Student: The target is the nucleotide exchange factor GrpE from Brevundimonas, possibly just one domain of it. Its sequence is: MTEPPCDKGAPQAEQPDAADRTEVEKAQLALDDLDTMHGQATRRWDEELQALRTRCDDERQAYEAQRKALQERLKKARA

The starting design is a minibinder of 69 residues: SGNLPSVEELFEMIEKIAKMASHANQEKEIKKTLSAVDELMAEGPTPQLKLIKGFLEKQLKMVQDAMAN

Folding the sequences together gives this model.
């Protein structure tokens, strides 16, 4: 009755296939993680560039406002 | 030469760098852009140029780190 014990122990023959499936799953997770990190790096680059533009515009506007205020002071002093 | 970029041209250069597929090309162009910013700073530092320089130095380090791995 060697074949009936195989029925009860047959799941052991699937260990090599389960190990191969696990390695595929690990590789797929690593690829997904790589793609996620790449997308985050790209998005962060774009966000930082947009923030830089905003800060540069703010600095220019602050300079222009201060310059205008000083020009008005000068005009009043000369009047 | 005497053809230094404006702040607007610096942003155009940075946008082109962001779209490059090669980290080696990005490193090269960031270094060129930093050289131009340093020349502009030598003529007259501004808060905008300081901000742009800091951004480029950060991106250069990130690109160099990416190439080392």
């Amino acid at each position: 009755m060697t074949e009936p014990p195989c029925d009860k122990g047959a799941p052991q023959a699937e260990q090599p296939d389960a190990a191969d499936r696990t390695e595929v799953e690990k590789a797929q997770l690593a690829l997904d993680d790589l793609d996620t990190m790449h997308g985050q790096a790209t998005r962060r680059w774009d966000e930082e560039l947009q923030a830089l533009r905003t800060r540069c515009d703010d600095e220019r506007q602050a300079y222009e406002a201060q310059r205008k205020a000083l020009q008005e002071r000068l005009k009043k002093a000369r009047a | 030469s005497g053809n230094l970029p404006s702040v607007e041209e610096l942003f155009e250069m940075i946008e082109k760098i962001a779209k490059m597929a090669s980290h080696a090309n990005q490193e090269k162009e960031i270094k060129k852009t930093l050289s131009a910013v340093d020349e502009l700073m030598a003529e007259g530092p501004t808060p905008q140029l300081k901000l742009i320089k800091g951004f480029l130095e950060k991106q250069l380090k990130m690109v160099q780190d990416a190439m080392a791995n």

Where does it sit on the target?

Tutor: On a helical stretch, where target W45, L49, L52 and C56 form a largely nonpolar strip bordered by charged R44, E48, R53, R55, E59 and R60. The binder faces it with helices 1 and 3. All the structures and binding effects we discuss are computed, not measured in a laboratory.

Student: Binder F11, in helix 1, touches target L49, L52, R53 and C56. What does F11L do?

Tutor: It is predicted to be tolerated, without a gain, so the parent sequence, meaning the best design so far, stays the same. Leucine reaches only target L52 and R53, which suggests that the full aromatic ring is dispensable.

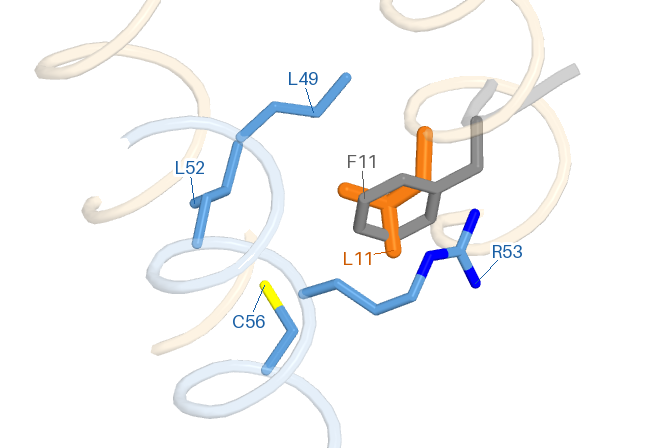
Binder F11L beside target L49, L52, R53 and C56, with the old side chain gray, the new one orange and target residues blue. Dashes in these pictures mark polar contacts in a single prediction; a bond that most other predictions lack is treated as absent in the text.

Student: In helix 3, binder Q48 rests against target C56 and E59. How does Q48F fare?

Tutor: It is far inferior by the score and is dropped. The variant has no reliable placement on the target, so contacts cannot explain it. Possibly a rigid, nonpolar ring fits poorly at this charged edge.

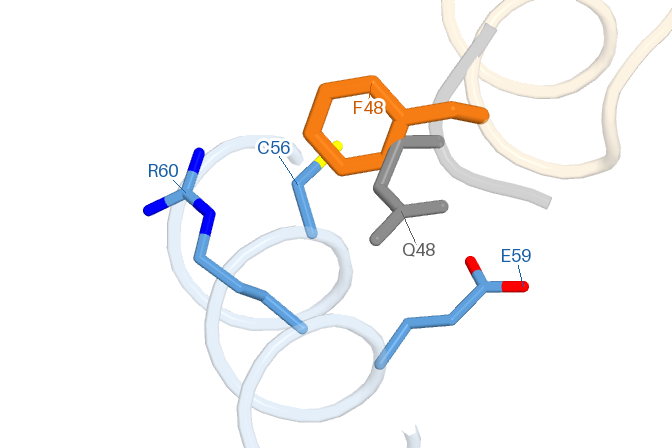
Binder Q48F with target C56, E59 and R60.

Student: Binder A18, in helix 1, touches target W45. What about A18W?

Tutor: The modelled interaction is about unchanged, and alanine stays. Tryptophan extends to target A41 and T42 as well as W45, while binder I14 loses target L49. The gain and loss may cancel.

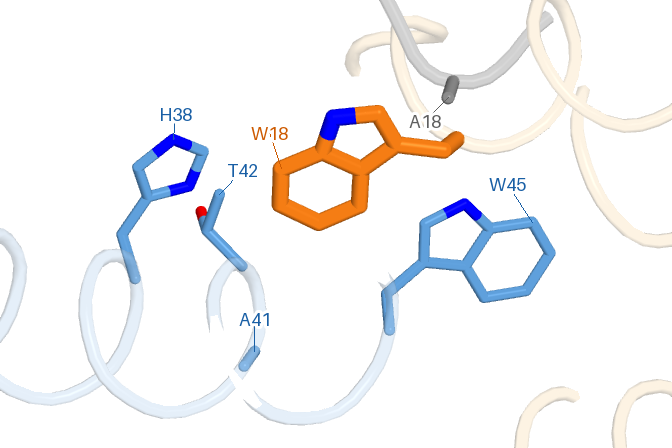
Binder A18W with target H38, A41, T42 and W45.

Student: Binder M62, in helix 3, lies against target R44. What happens with M62R?

Tutor: The modelled interaction gets stronger, and this variant becomes the parent sequence. Arginine still lies against target R44 and adds a salt bridge to target E48. That pairing of opposite charges probably outweighs the repulsion between the neighboring arginines.

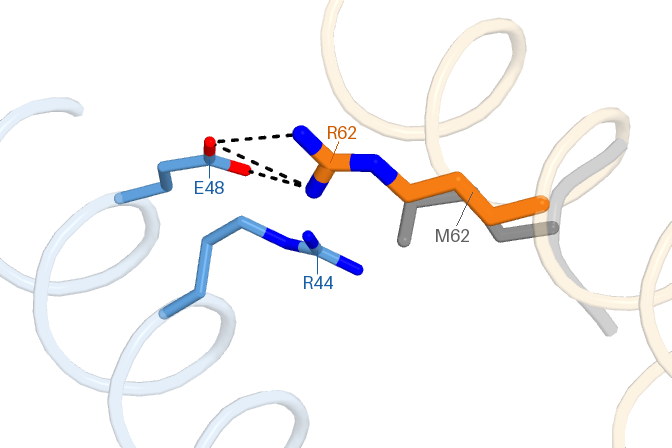
Binder M62R with target R44 and E48.

Student: With R62 in place, binder F11 still meets target L49, L52, R53 and C56. How does F11L do here?

Tutor: It is about level by the score and is not adopted. Leucine again keeps target L52 and R53, and binder E15 picks up contact with target L49, perhaps covering some of what the ring leaves open.

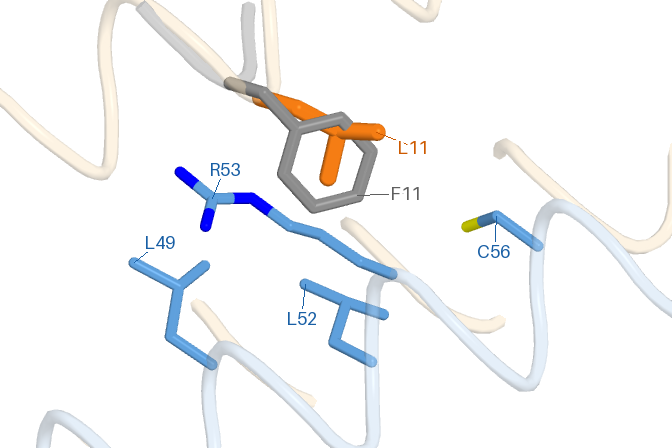
Binder F11L with target L49, L52, R53 and C56.

Student: And F11L+A18G, which pairs that substitution with a change to the alanine touching target W45?

Tutor: The pair is predicted to be advantageous, and both join M62R in the parent sequence. Binder L11 touches target L52 and R53, and binder G18 only grazes target W45. Binder I14 gains a backbone hydrogen bond to that tryptophan, and binder E15 gains contact with target L49. Since F11L alone makes little difference, A18G seems responsible, by itself or together with leucine. Removing the methyl group may let the tryptophan settle against the helix backbone.

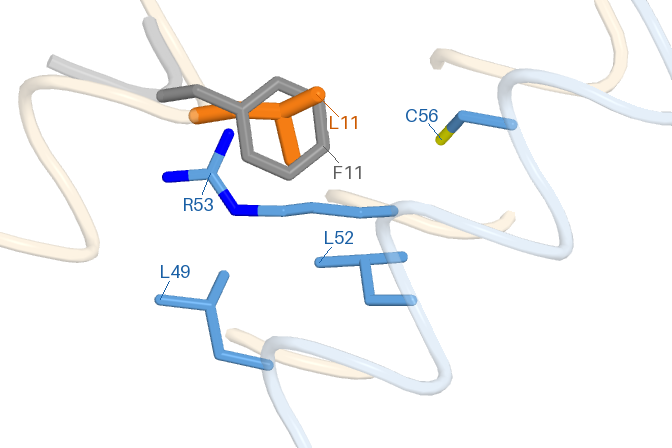
Binder F11L, from F11L+A18G, with target L49, L52, R53 and C56.

Student: Binder E15, in helix 1, touches target L49 and forms a salt bridge with target R53. What does E15W give?

Tutor: No real change by the score, so glutamate stays. Tryptophan keeps the L49 contact and gives up the bridge, while a new bridge from binder K19 to target D46 may compensate.

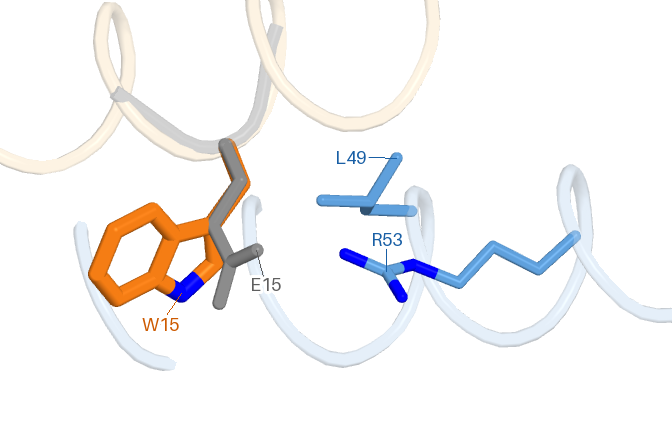
Binder E15W with target L49 and R53.

Student: Binder K58, in helix 3, makes a salt bridge with target E48. How about K58R?

Tutor: It is predicted to be tolerated but is not carried forward. Arginine makes no lasting target contact. The lysine's bridge appears to matter little, perhaps because binder R62 also pairs with target E48.

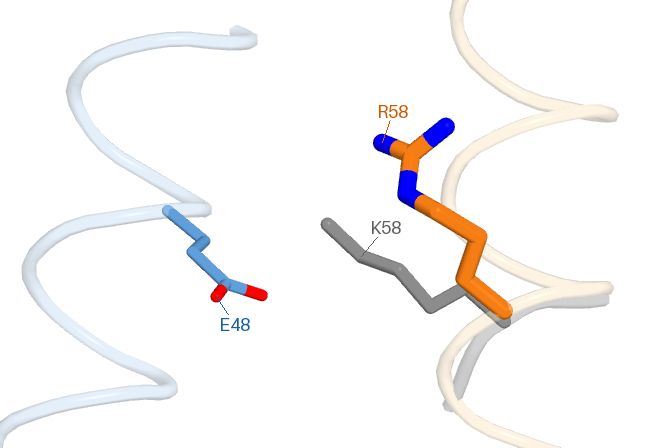
Binder K58R with target E48.

Student: Binder E43, in helix 2, has no stable contact with the target. What comes of E43K?

Tutor: The modelled interaction holds steady, and the parent sequence is retained. Lysine does not engage the target either, so the reversed charge is probably too distant to matter.

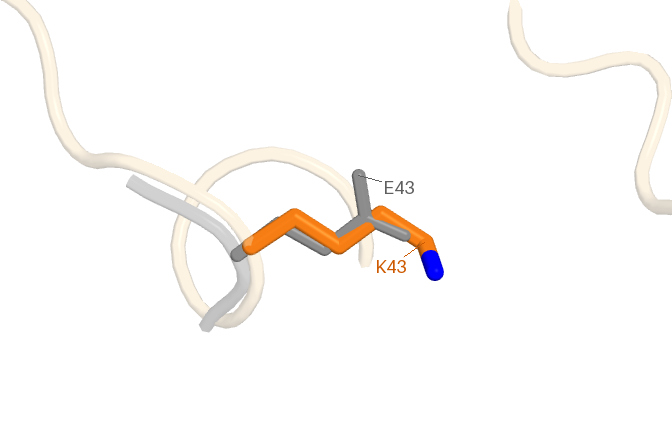
Binder E43K, with no target residue near enough to be drawn.

Student: In helix 3, binder L51 touches target R55 and C56, and binder I52 touches target L52 and C56. What does L51G+I52L do?

Tutor: The modelled interaction gets weaker, so neither is kept. Both new residues merely brush target L52, although binder V7 now reaches target C56. Lost packing is a likely cause, and glycine may also loosen the helix, but the two effects cannot be assigned separately to each substitution.

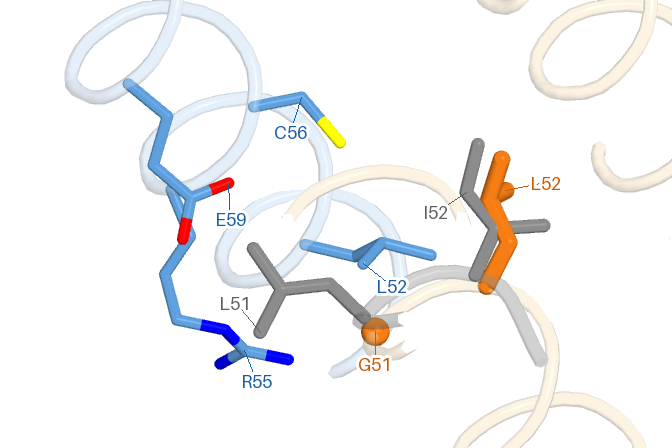
Binder L51G+I52L with target L52, R55, C56 and E59.

Student: Binder F55, in helix 3, spans target W45, E48, L49 and L52. What if it changes along with the isoleucine on target L52 and C56, in I52L+F55L?

Tutor: That is predicted to be severely damaging and is set aside. Binder L55 retains target L49 and L52 but loses W45 and E48. Binder L52 touches only target L52, which binder L51 now contacts too. The leucines seem to cover the strip less fully, though neither can take the blame alone.

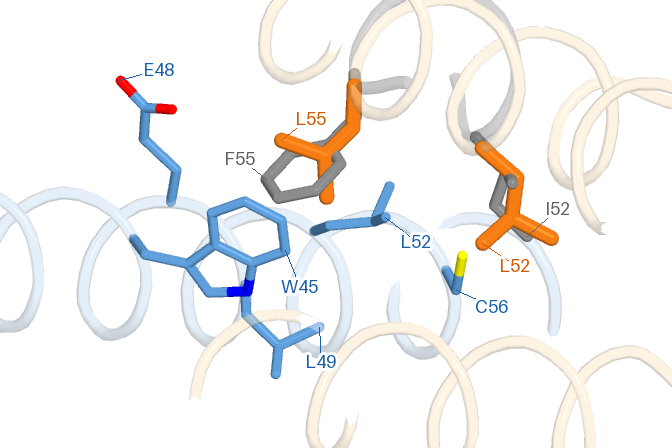
Binder I52L+F55L with target W45, E48, L49, L52 and C56.

Student: How about F55H+K58Q, replacing that same ring and the lysine bridging to target E48?

Tutor: The variant is comparable by the score, and the parent sequence stands. Binder H55 touches target E48 and L52, while binder Q58 has no persistent partner. Histidine's flat ring may fill enough of phenylalanine's space, though the reduced contacts do not explain the even result.

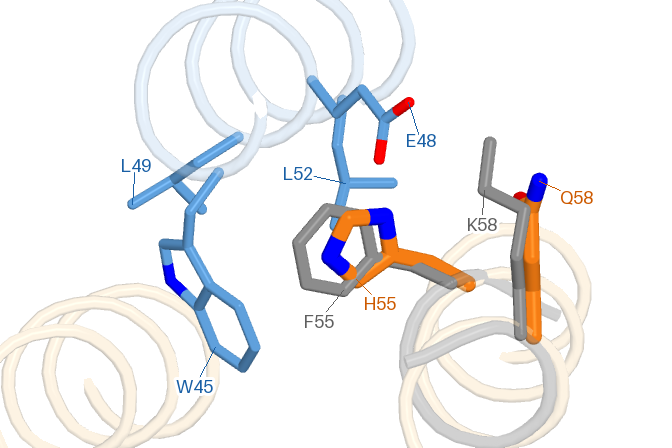
Binder F55H+K58Q with target W45, E48, L49 and L52.

Student: Binder L11 sits on target L52 and R53, and binder P47, early in helix 3, on target E59. What happens with L11H+P47A?

Tutor: It is inferior by the score and is not taken up. Histidine touches target L52, R53 and C56, and alanine still meets target E59, but binder Q48 loses that glutamate. A polar ring may suit the strip poorly, or losing proline may shift the start of the helix. Either substitution could be responsible.

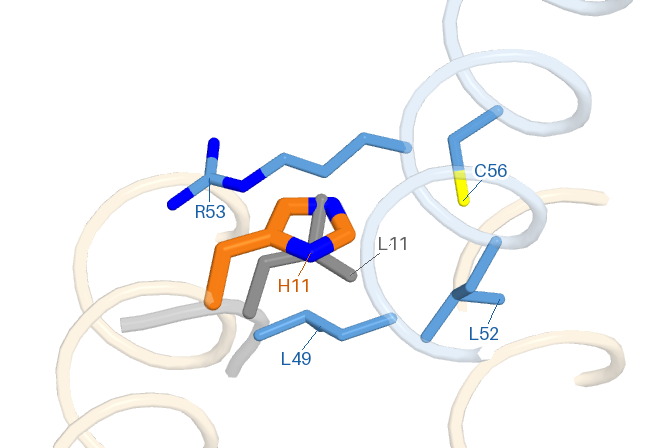
Binder L11H, from L11H+P47A, with target L49, L52, R53 and C56.

Student: Binder I14, in helix 1, nestles against target W45 and L49, with its backbone hydrogen bond to W45. What does I14W do?

Tutor: The modelled interaction gets much weaker, and isoleucine stays. No dependable bound arrangement emerges, so it is only a guess that tryptophan is too bulky for this space.

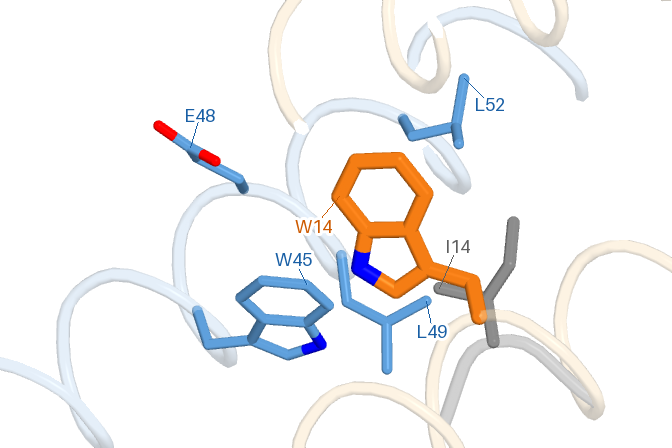
Binder I14W with target W45, E48, L49 and L52.

Student: And I14F, at the same position against target W45 and L49?

Tutor: It is predicted to be damaging and is dropped too. Phenylalanine preserves the backbone hydrogen bond, but its side chain lies on target L49 and L52, while binder I30 now touches target W45. Both aromatic variants suggest that isoleucine's compact, branched shape fits better here.

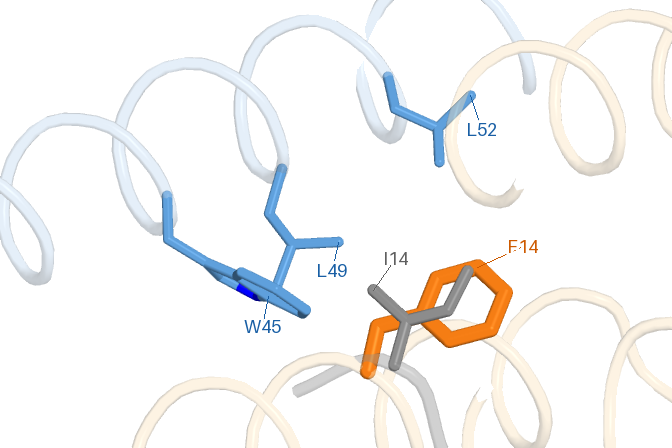
Binder I14F with target W45, L49 and L52.

Student: Binder P47 touches target E59, and binder Q59, further along helix 3, touches target W45 and hydrogen bonds to target E48. What about P47K+Q59Y?

Tutor: By the score it is inferior to the parent sequence, which stays. Lysine still meets target E59 and tyrosine target W45, but the bond to target E48 disappears. Target W45 also loses its hydrogen bond with binder I14 and its contact with binder I17, and binder I52 leaves target L52. Tyrosine may disturb the tryptophan's seating, although P47K could contribute.

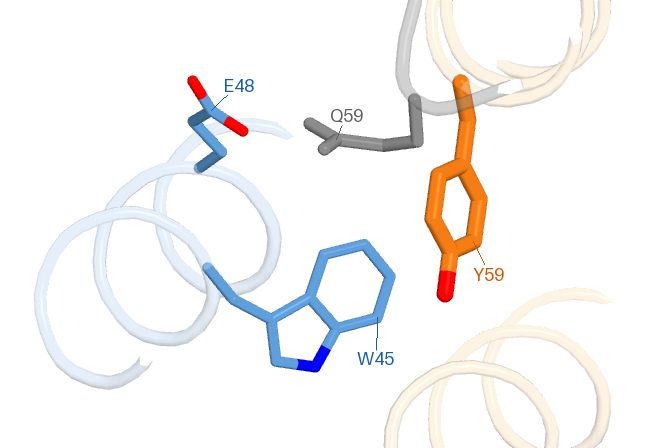
Binder Q59Y, from P47K+Q59Y, with target W45 and E48.

Student: Binder L51 leans on target R55 and C56. How does L51I compare?

Tutor: The modelled interaction gets weaker, so leucine remains. Isoleucine holds target R55 but misses C56, and binder I52 loses target L52. The side chains are the same size, so branching closer to the backbone probably spoils the fit.

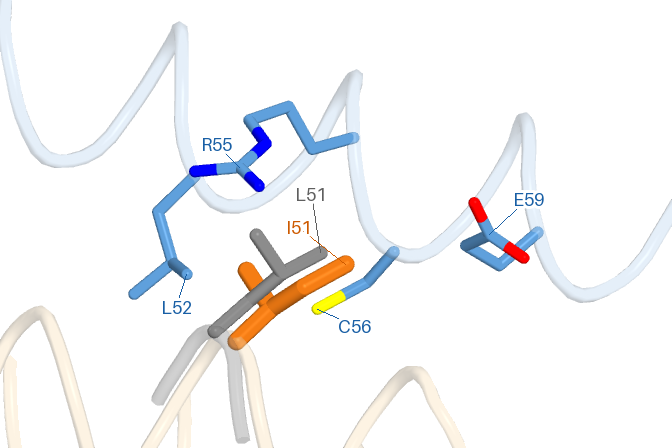
Binder L51I with target L52, R55, C56 and E59.

Student: What does F55S do in place of the binder's ring across target W45, E48, L49 and L52?

Tutor: The substitution is predicted to be damaging and is not kept. Serine touches only target L52, while binder L11 gains target C56. A small polar side chain likely leaves too much of the strip uncovered.

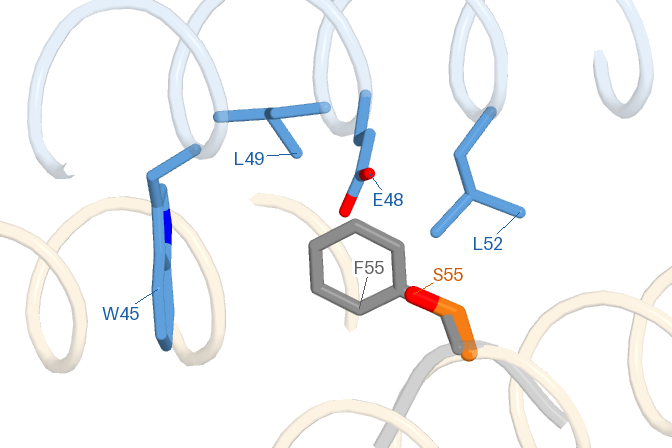
Binder F55S with target W45, E48, L49 and L52.

Student: Which design comes out best overall?

Tutor: The one carrying F11L+A18G+M62R, which is far superior to the start by the score and has a confidently predicted interface. Its sequence is: SGNLPSVEELLEMIEKIGKMASHANQEKEIKKTLSAVDELMAEGPTPQLKLIKGFLEKQLKRVQDAMAN

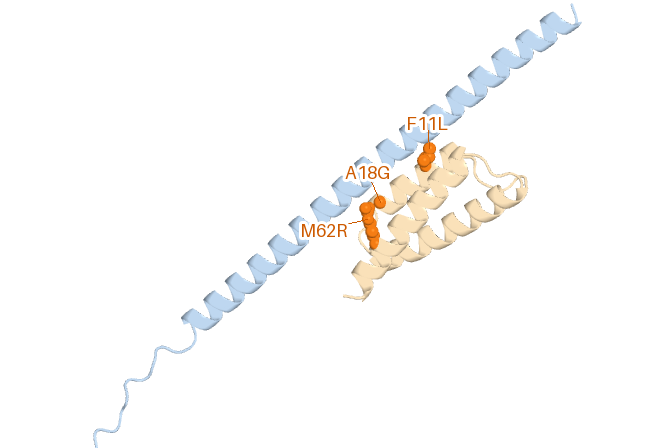
The whole final complex, with the target pale blue, the binder pale orange and the side chains that differ from the start as orange spheres.

Student: So what does this target want from a binder?

Tutor: The predictions favor close, well-shaped packing along its nonpolar strip, carried by binder L11 and I14 in helix 1 and L51, I52 and F55 in helix 3. Position 11 accepts leucine or phenylalanine, 14 prefers isoleucine to large aromatics, and 51 prefers leucine to isoleucine. Position 55 seems to want a flat ring. Glycine at 18, alongside L11, is favored, probably because it makes room for target W45.

At the edges, they favor binder R62 pairing with target E48, and retaining binder Q48. Keeping binder P47, I52 and Q59 also looks prudent, though that evidence comes only from paired substitutions. Binder positions 15, 43 and 58 tolerate the replacements tried. The predictions argue against large aromatics at 14, phenylalanine at 48, and stripping helix 3 of the side chains that cover the target's nonpolar surface.